# Reshaping a minibinder against an McjB C-terminal domain protein

The covered surface was a patchwork of short helices, strands and loops, with hydrophobic side chains in the middle and arginines around the rim. It belonged to a Longimicrobium protein containing a microcin J25-processing McjB C-terminal domain, and an 88-residue minibinder met it with two helices.

Target sequence: MSLVGAAATGVWAALRVPLWLHGRRWTELLRPPAEPGVAVRAPRGAEGAALRMVGLLGTVPGLPWRNTCLYRSVAQCLVLRSFGVPAVVRIGVRSADGGTGIAAHAWVVHDPAAEPPAPDAMTAFPLR

Starting binder: GRERELREYREDEALFDERMRLMARTIRALGRRVRALRRAHAEGGTPEVERALEDAENDFEDMLYYFAIARDGRDETRAAIAALERAA

Predicted structure:
């Protein structure tokens, strides 16, 4: 996969996000992929380039997506899976506003078999 | 054993219920903020009002998705409890 191909992968992932969120298909990303990913032959840094393209597209005004934590997490996960990484999206919460409110965020785990601690004192949902 | 599973599921159900109550409160507050910012934008939006509106709408949309996932988790937990109770 060329560097141009990596950028196209990022654009394609970003363009799919509204469709996946509308149809609730994005919830498939809360669980590990059903089948192992096929390794993609790509130049060093291609995955990073695709992820940077997702980030850049989130800053462009007038595009038909939202620069939200969930949007970015879904796009990043789709990019990672296209490179064969078994990435998942996590959703977690923490107390906010002195305990009268709640903050909720999404983030990406590259490998659920070696999952790092949740960021920002978040506690992930106990999904089954 | 079954008693431990029921206890764990009931604890999960209570946790989902508590978090959903807090999320519902937060969603209502975000909804009020979005409506207020939309009125201010219609009356003569500044770049500051436009940015605040975009941020509030994004937070509101995300929280609705998260609430739906929490509700699904609570409903699945309730189904598991009911299944274990029927097996008794």
């Amino acid at each position: 996969m060329s560097l141009v191909g990596a950028a196209a992968t990022g654009v394609w992932a970003a363009l799919r996000v509204p469709l996946w969120l509308h149809g609730r298909r994005w919830t498939e990303l809360l669980r590990p992929p059903a089948e192992p990913g096929v390794a993609v032959r790509a130049p060093r840094g291609a995955e990073g380039a695709a992820l940077r393209m997702v980030g850049l597209l989130g800053t462009v005004p007038g595009l038909p997506w939202r620069n939200t934590c969930l949007y970015r997490s879904v796009a990043q996960c789709l990019v990672l899976r296209s490179f064969g990484v078994p990435a998942v999206v996590r959703i977690g919460v923490r107390s906010a506003d002195g305990g009268t409110g709640i903050a909720a965020h999404a983030w990406v785990v590259h490998d659920p078999a070696a999952e790092p601690p949740a960021p920002d004192a978040m506690t992930a949902f106990p999904l089954r | 054993g079954r008693e431990r599973e029921l206890r764990e599921y009931r604890e999960d159900e209570a946790l989902f219920d508590e978090r959903m109550r807090l999320m519902a409160r937060t969603i209502r507050a975000l909804g009020r903020r979005v409506r207020a910012l939309r009125r201010a934008h219609a009356e003569g939006g500044t770049p500051e009002v436009e940015r605040a509106l975009e941020d509030a709408e994004n937070d509101f949309e995300d929280m609705l998705y998260y609430f739906a996932i929490a509700r699904d988790g609570r409903d699945e937990t309730r189904a598991a409890i009911a299944a274990l109770e029927r097996a008794a």

Every structure and binding effect described here was computed, not measured. Each mutant was made from, and compared with, the parent: the best design up to that point.

## The helix faces over the target's strands

The first mutant carried lysine in place of Arg25 in binder helix 1 and proline in place of Ala70 in helix 2. It was predicted to bind more weakly. Lys25 lacked arginine's hydrogen bond to the backbone of target Thr100. Pro70 still met target Phe125, but proline may have strained the helix, and contacts near the target's C-terminus shifted.

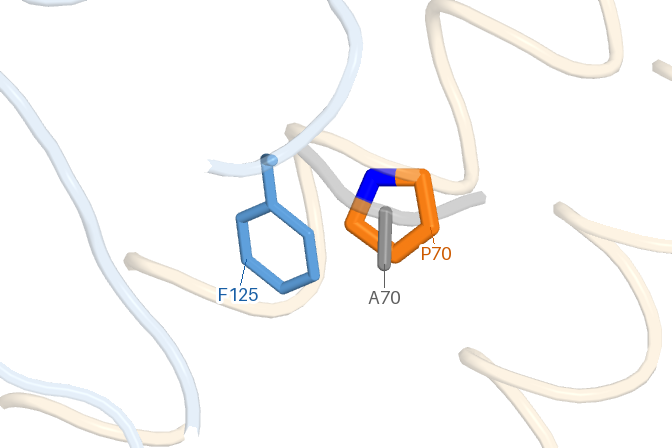
Proline in place of binder Ala70 beside target Phe125, with the old side chain gray, the new one orange and the target's residues blue. Only one of the repeated predictions is pictured each time, with dashes for its possible hydrogen bonds; the description keeps to bonds found in a majority of the models.

With proline in place of Tyr66 and valine in place of Ala68, both in helix 2, the binder underperformed badly in silico and had no reliable docked position. Ala68 had only grazed target Arg24. Tyr66, however, had nestled among target Leu70, Ile91, Ala104, His105 and Ala106 and hydrogen-bonded to the Ala106 backbone, making its loss the likelier cause.

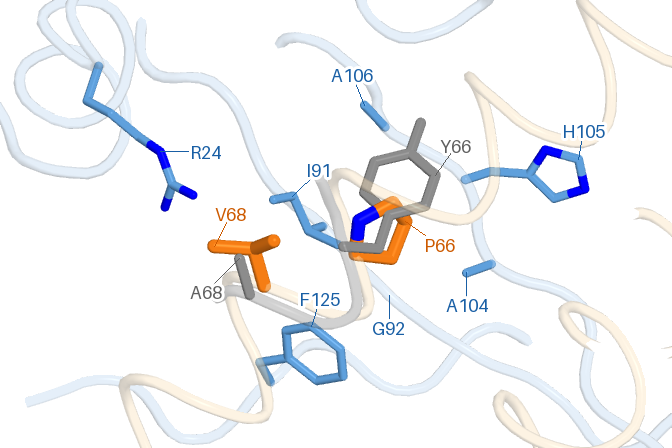
Proline and valine in place of binder Tyr66 and Ala68, laid onto the parent's pose near target Arg24, Ile91, Ala104, His105 and Ala106.

Tyrosine in place of Arg19 in helix 1, together with phenylalanine in place of Tyr65 in helix 2, gave tighter predicted binding. Tyr19 kept target Val93 and traded Ile102 and Thr123 for Phe125, while Phe65 held target Leu21 and Leu70 but left Trp26. Shedding a charge and a hydroxyl plausibly suited these nonpolar neighbors. Both changes entered the parent, their separate contributions unknown.

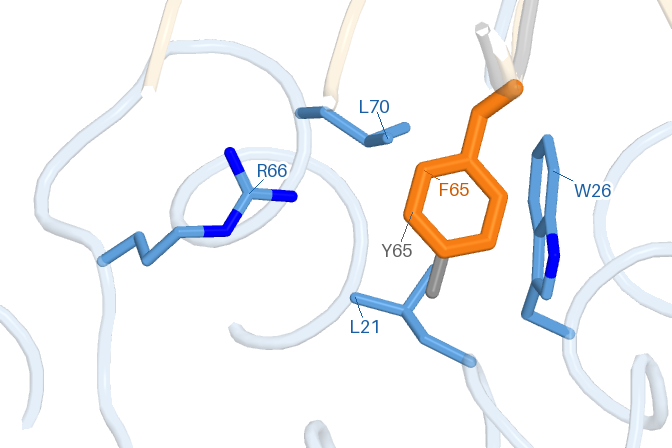
Phenylalanine in place of binder Tyr65, with target Leu21, Trp26, Arg66 and Leu70.

Glutamine in place of Tyr66, the sole change in the next mutant, was predicted to weaken binding greatly. Again the complex could not be modelled with confidence. Glutamine is comfortable in a helix and can form hydrogen bonds, so what it lacked was probably the ring that fitted between target Leu70 and the strands.

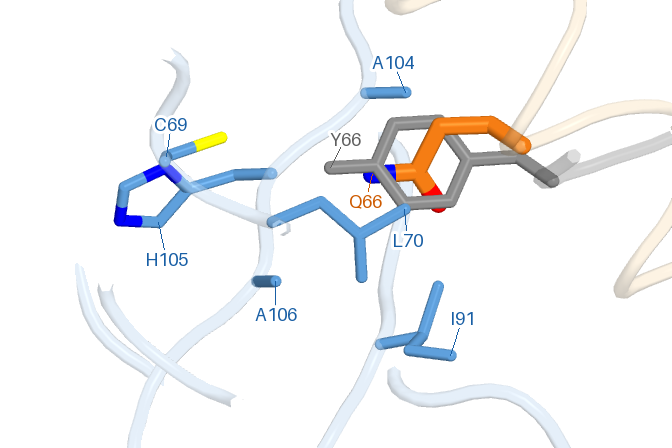
Glutamine in place of binder Tyr66, with target Leu70, Ile91, Ala104, His105 and Ala106.

A mutant with histidine in place of Tyr19 and valine in place of Ala70 underperformed by a wide margin in silico. His19 retained target Val93 but exchanged Phe125 for Ile102, and binder Asp12 and Phe16 came off target Pro126. Val70 stayed against target Phe125. Either the more polar ring or the bulkier, branched valine could have unsettled the fit.

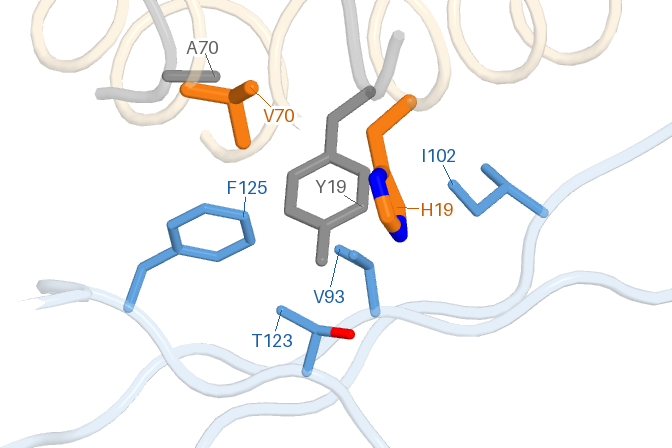
Histidine and valine in place of binder Tyr19 and Ala70, with target Val93, Ile102, Thr123 and Phe125.

Glutamine in place of Arg25, paired with isoleucine in place of Met63 in helix 2, led to weaker predicted binding. Gln25 moved the backbone hydrogen bond from target Thr100 to Gly101. Ile63 hardly reached target Ala104, against which methionine had rested, so the shorter reach may have mattered.

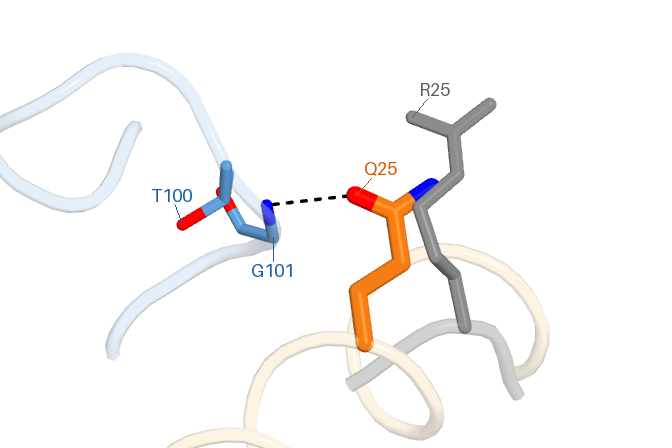
Glutamine in place of binder Arg25, with target Thr100 and Gly101.

## The outer part of helix 1 and the length of helix 2

Glutamate in place of Arg4 and glutamate in place of Asp17 left predicted binding essentially unchanged. Neither helix 1 position made lasting contact with the target before or after, which probably explained why even a charge reversal was tolerated. The parent was kept.

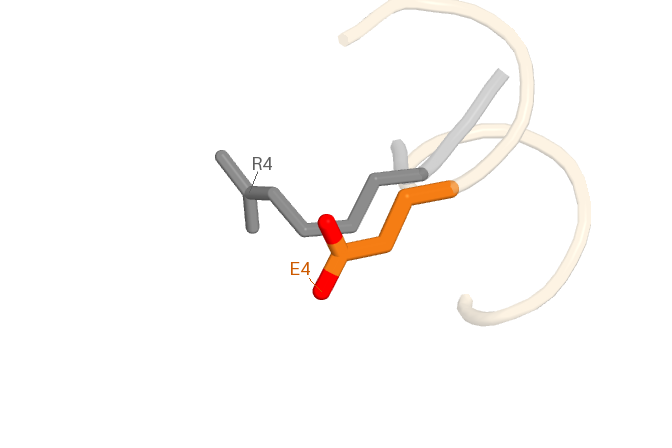
Glutamate in place of binder Arg4, with no target residue near enough to be drawn.

The mutant with tyrosine in place of Glu61 and alanine in place of Phe65 performed on a par with the parent in silico and was set aside. In helix 2, Tyr61 lay against target Arg66 as glutamate had. Ala65 gave up target Leu21 and only brushed Leu70. Either the lost ring mattered little, or a gain at one position offset a loss at the other.

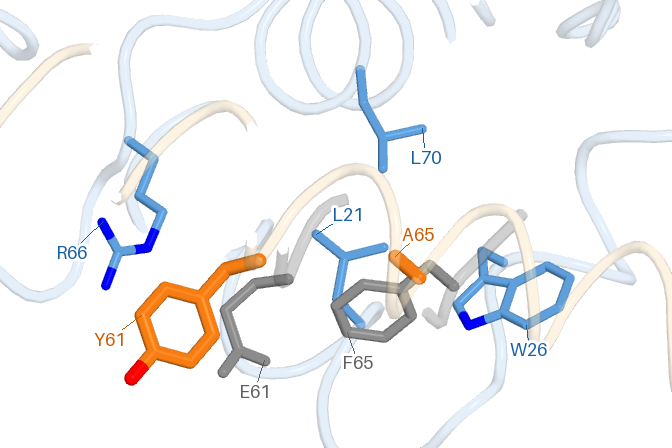
Tyrosine and alanine in place of binder Glu61 and Phe65, with target Leu21, Trp26, Arg66 and Leu70.

Leucine in place of Gly73, further along helix 2, was predicted to tighten binding. Glycine had scarcely met target Leu127, whereas leucine settled against Leu30, Phe125 and Leu127, while binder Ile69 relinquished target Leu30. The new side chain appeared to fill a vacant hydrophobic space, and leucine also favors helices more than glycine does. This single change was carried forward.

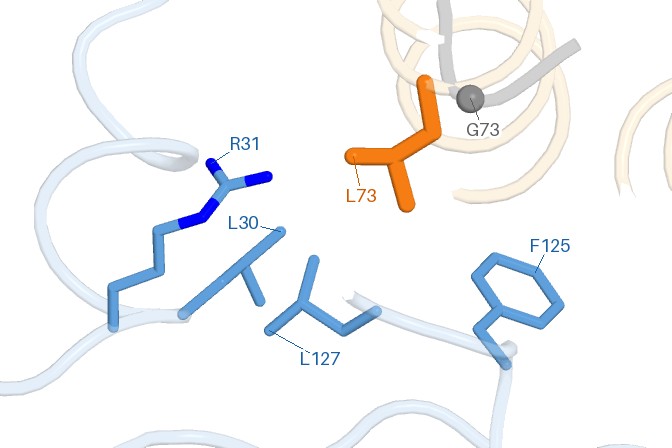
Leucine in place of binder Gly73, with target Leu30, Arg31, Phe125 and Leu127.

Combining tryptophan in place of Tyr9 in helix 1 with aspartate in place of Ile69 in helix 2 produced a mutant that underperformed in silico. Trp9 leaned on target Arg128, just as tyrosine had. Asp69 remained among target Trp26, Ile91 and Phe125, but burying a carboxylate there would be costly, making it the stronger suspect.

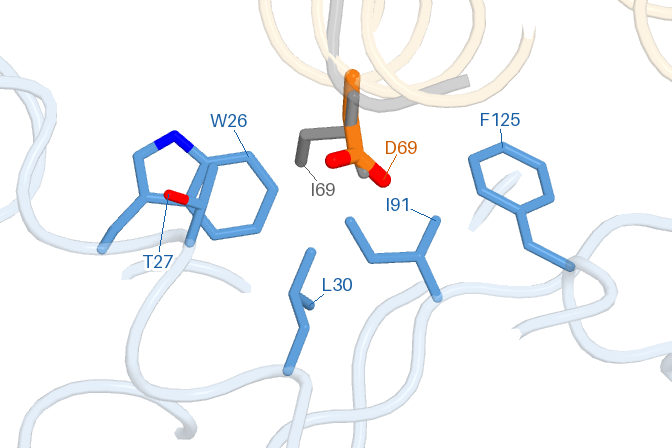
Aspartate in place of binder Ile69, with target Trp26, Leu30, Ile91 and Phe125.

With leucine in place of Glu8 in helix 1 and tyrosine in place of Glu61, the binder outperformed the parent in silico. Leu8 rested on target Arg128, which glutamate had only skimmed. Tyr61 stayed against target Arg66, although glutamate's salt bridge to it and hydrogen bond to target Tyr71 were lost. Binder Asp62 and Phe65 gained contact with target Leu70 and Tyr71, respectively. An aromatic ring can lie favorably along an arginine, which may have helped. Both changes joined the parent.

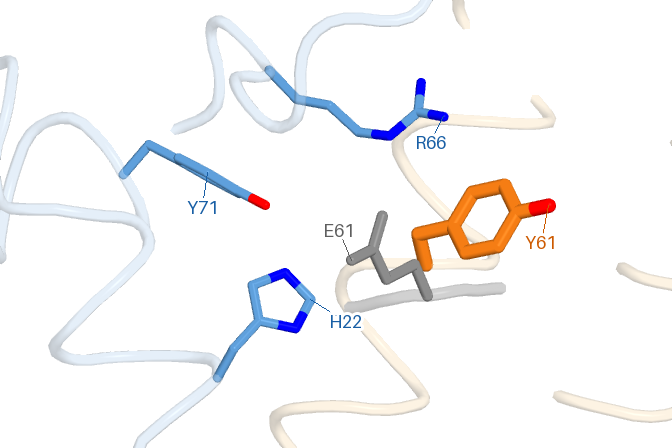
Tyrosine in place of binder Glu61, with target His22, Arg66 and Tyr71.

Aspartate in place of Ile69, this time with serine in place of Leu73, was predicted to bind much more weakly. Asp69 kept only target Trp26, losing Ile91 and Phe125, and Ser73 made no stable contact. Binder Asp12 and Phe16 also left target Pro126. The two polar side chains apparently left the hydrophobic patch poorly covered.

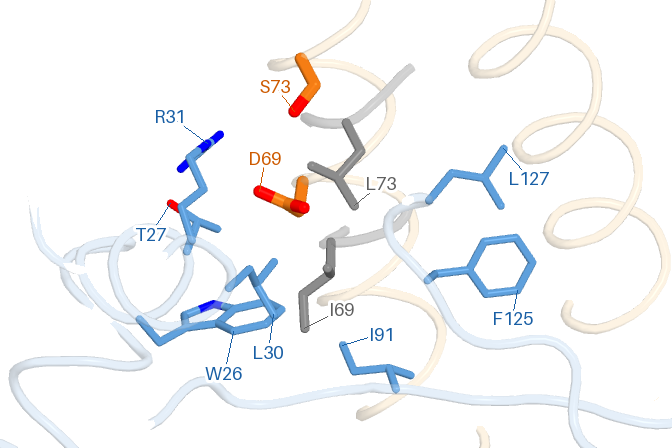
Aspartate and serine in place of binder Ile69 and Leu73, with target Trp26, Leu30, Ile91, Phe125 and Leu127.

## The target's tail and flanking loops

Asparagine in place of Leu8 and tyrosine in place of Asp12, both in helix 1, made no clear difference to predicted binding. Asn8 fell away from target Arg128, and Tyr12 kept target Pro126 but lost aspartate's salt bridge to Arg128. That arginine instead paired with binder Glu76, perhaps compensating. The parent stayed.

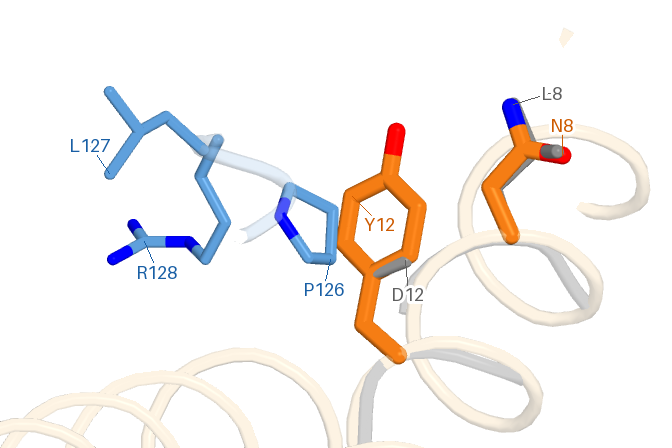
Asparagine and tyrosine in place of binder Leu8 and Asp12, with target Pro126, Leu127 and Arg128.

Phenylalanine in place of Leu8, tested alone, roughly matched the parent in silico and was not adopted. The ring made only glancing contact with target Arg128, suggesting that close packing there contributed little.

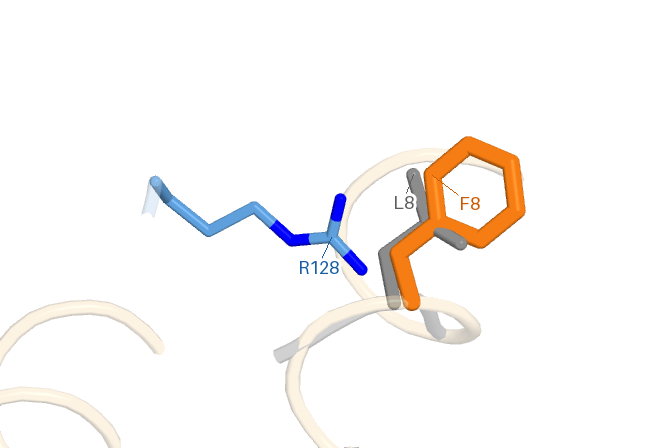
Phenylalanine in place of binder Leu8, with target Arg128.

Predicted binding stayed about level with glutamine in place of Leu8 and glutamate in place of Arg25, and neither was kept. Gln8 lost touch with target Arg128, and Glu25 lacked the hydrogen bond to target Thr100. That bond thus looked dispensable, pointing to Pro70 and Ile63 as the likelier liabilities in the earlier position 25 mutants.

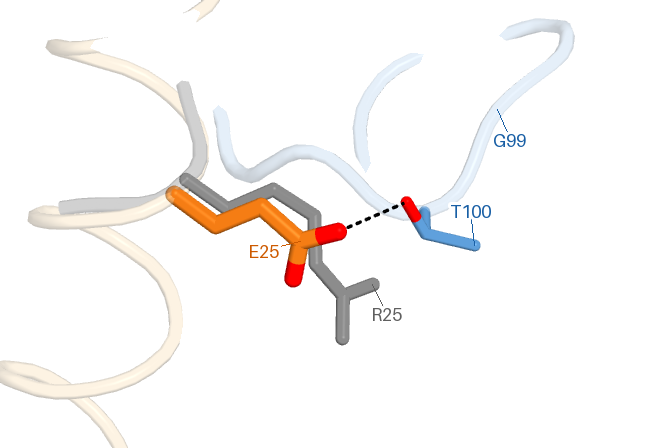
Glutamate in place of binder Arg25, with target Gly99 and Thr100.

Tyrosine in place of Leu8 and phenylalanine in place of Leu22, both in helix 1, yielded an even result in silico, leaving the parent in place. Tyr8 lay on target Arg128, and Phe22 added target Thr100 to leucine's contact with Ile102. The tolerance of position 8 hinted that Tyr61 had supplied the earlier gain, although Tyr61 was never tested alone.

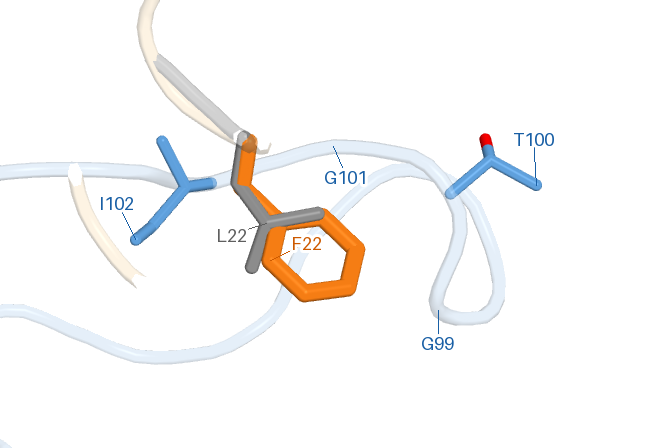
Phenylalanine in place of binder Leu22, with target Thr100, Gly101 and Ile102.

Leucine in place of Glu57 and tryptophan in place of Asn58, in helix 2, sharply weakened predicted binding. Glu57 had been only marginally near target Arg66, and Leu57 held no contact. Trp58 still touched Arg66 but lost asparagine's hydrogen bond to it and its contact with target Thr68. Binder Asp62 also lost its hydrogen bond to Thr68, so the large ring probably disrupted a close polar fit.

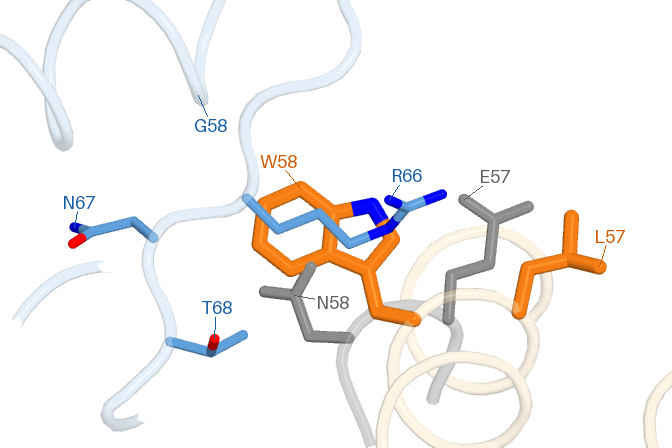
Leucine and tryptophan in place of binder Glu57 and Asn58, with target Arg66, Asn67 and Thr68.

## The whole interface

The best design carried Leu8, Tyr19, Tyr61, Phe65 and Leu73. It was predicted to bind far more tightly than the starting binder, with a confidently modelled interface.

Final binder: GRERELRLYREDEALFDEYMRLMARTIRALGRRVRALRRAHAEGGTPEVERALEDAENDFYDMLFYFAIARDLRDETRAAIAALERAA

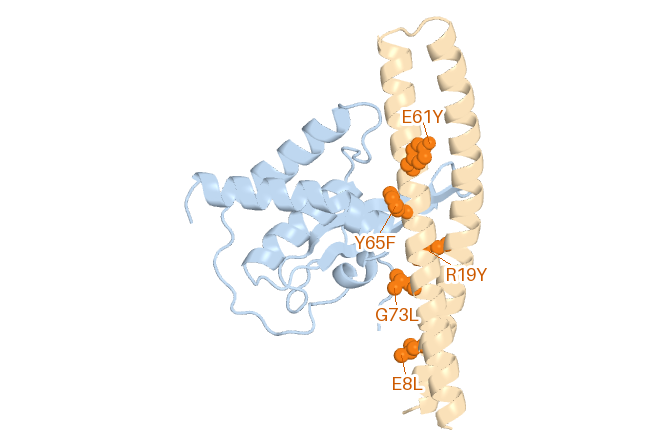
The final complex, with the target pale blue, the binder pale orange and the side chains that differ from the start as orange spheres.

The predictions favored a hydrophobic center on binder helix 2. The clearest evidence supported tyrosine at position 66, against target Leu70 and the strands, and leucine at 73, covering target Leu30, Phe125 and Leu127. Paired changes also supported Ile69 beside target Trp26 and Ile91, Met63 near target Ile102, and a small Ala70 against target Phe125.

Around that center, they favored aromatic rings at binder positions 19, 61 and 65, though none was isolated, and the compact polar Asn58 and Asp62 at the target's Arg66 and Thr68. Binder positions 4, 8, 12, 17, 22 and 25 tolerated substitution. The things to avoid were proline within helix 2, loss of the ring at 66, charged or small polar residues at 69 and 73, and, probably, bulk at 58.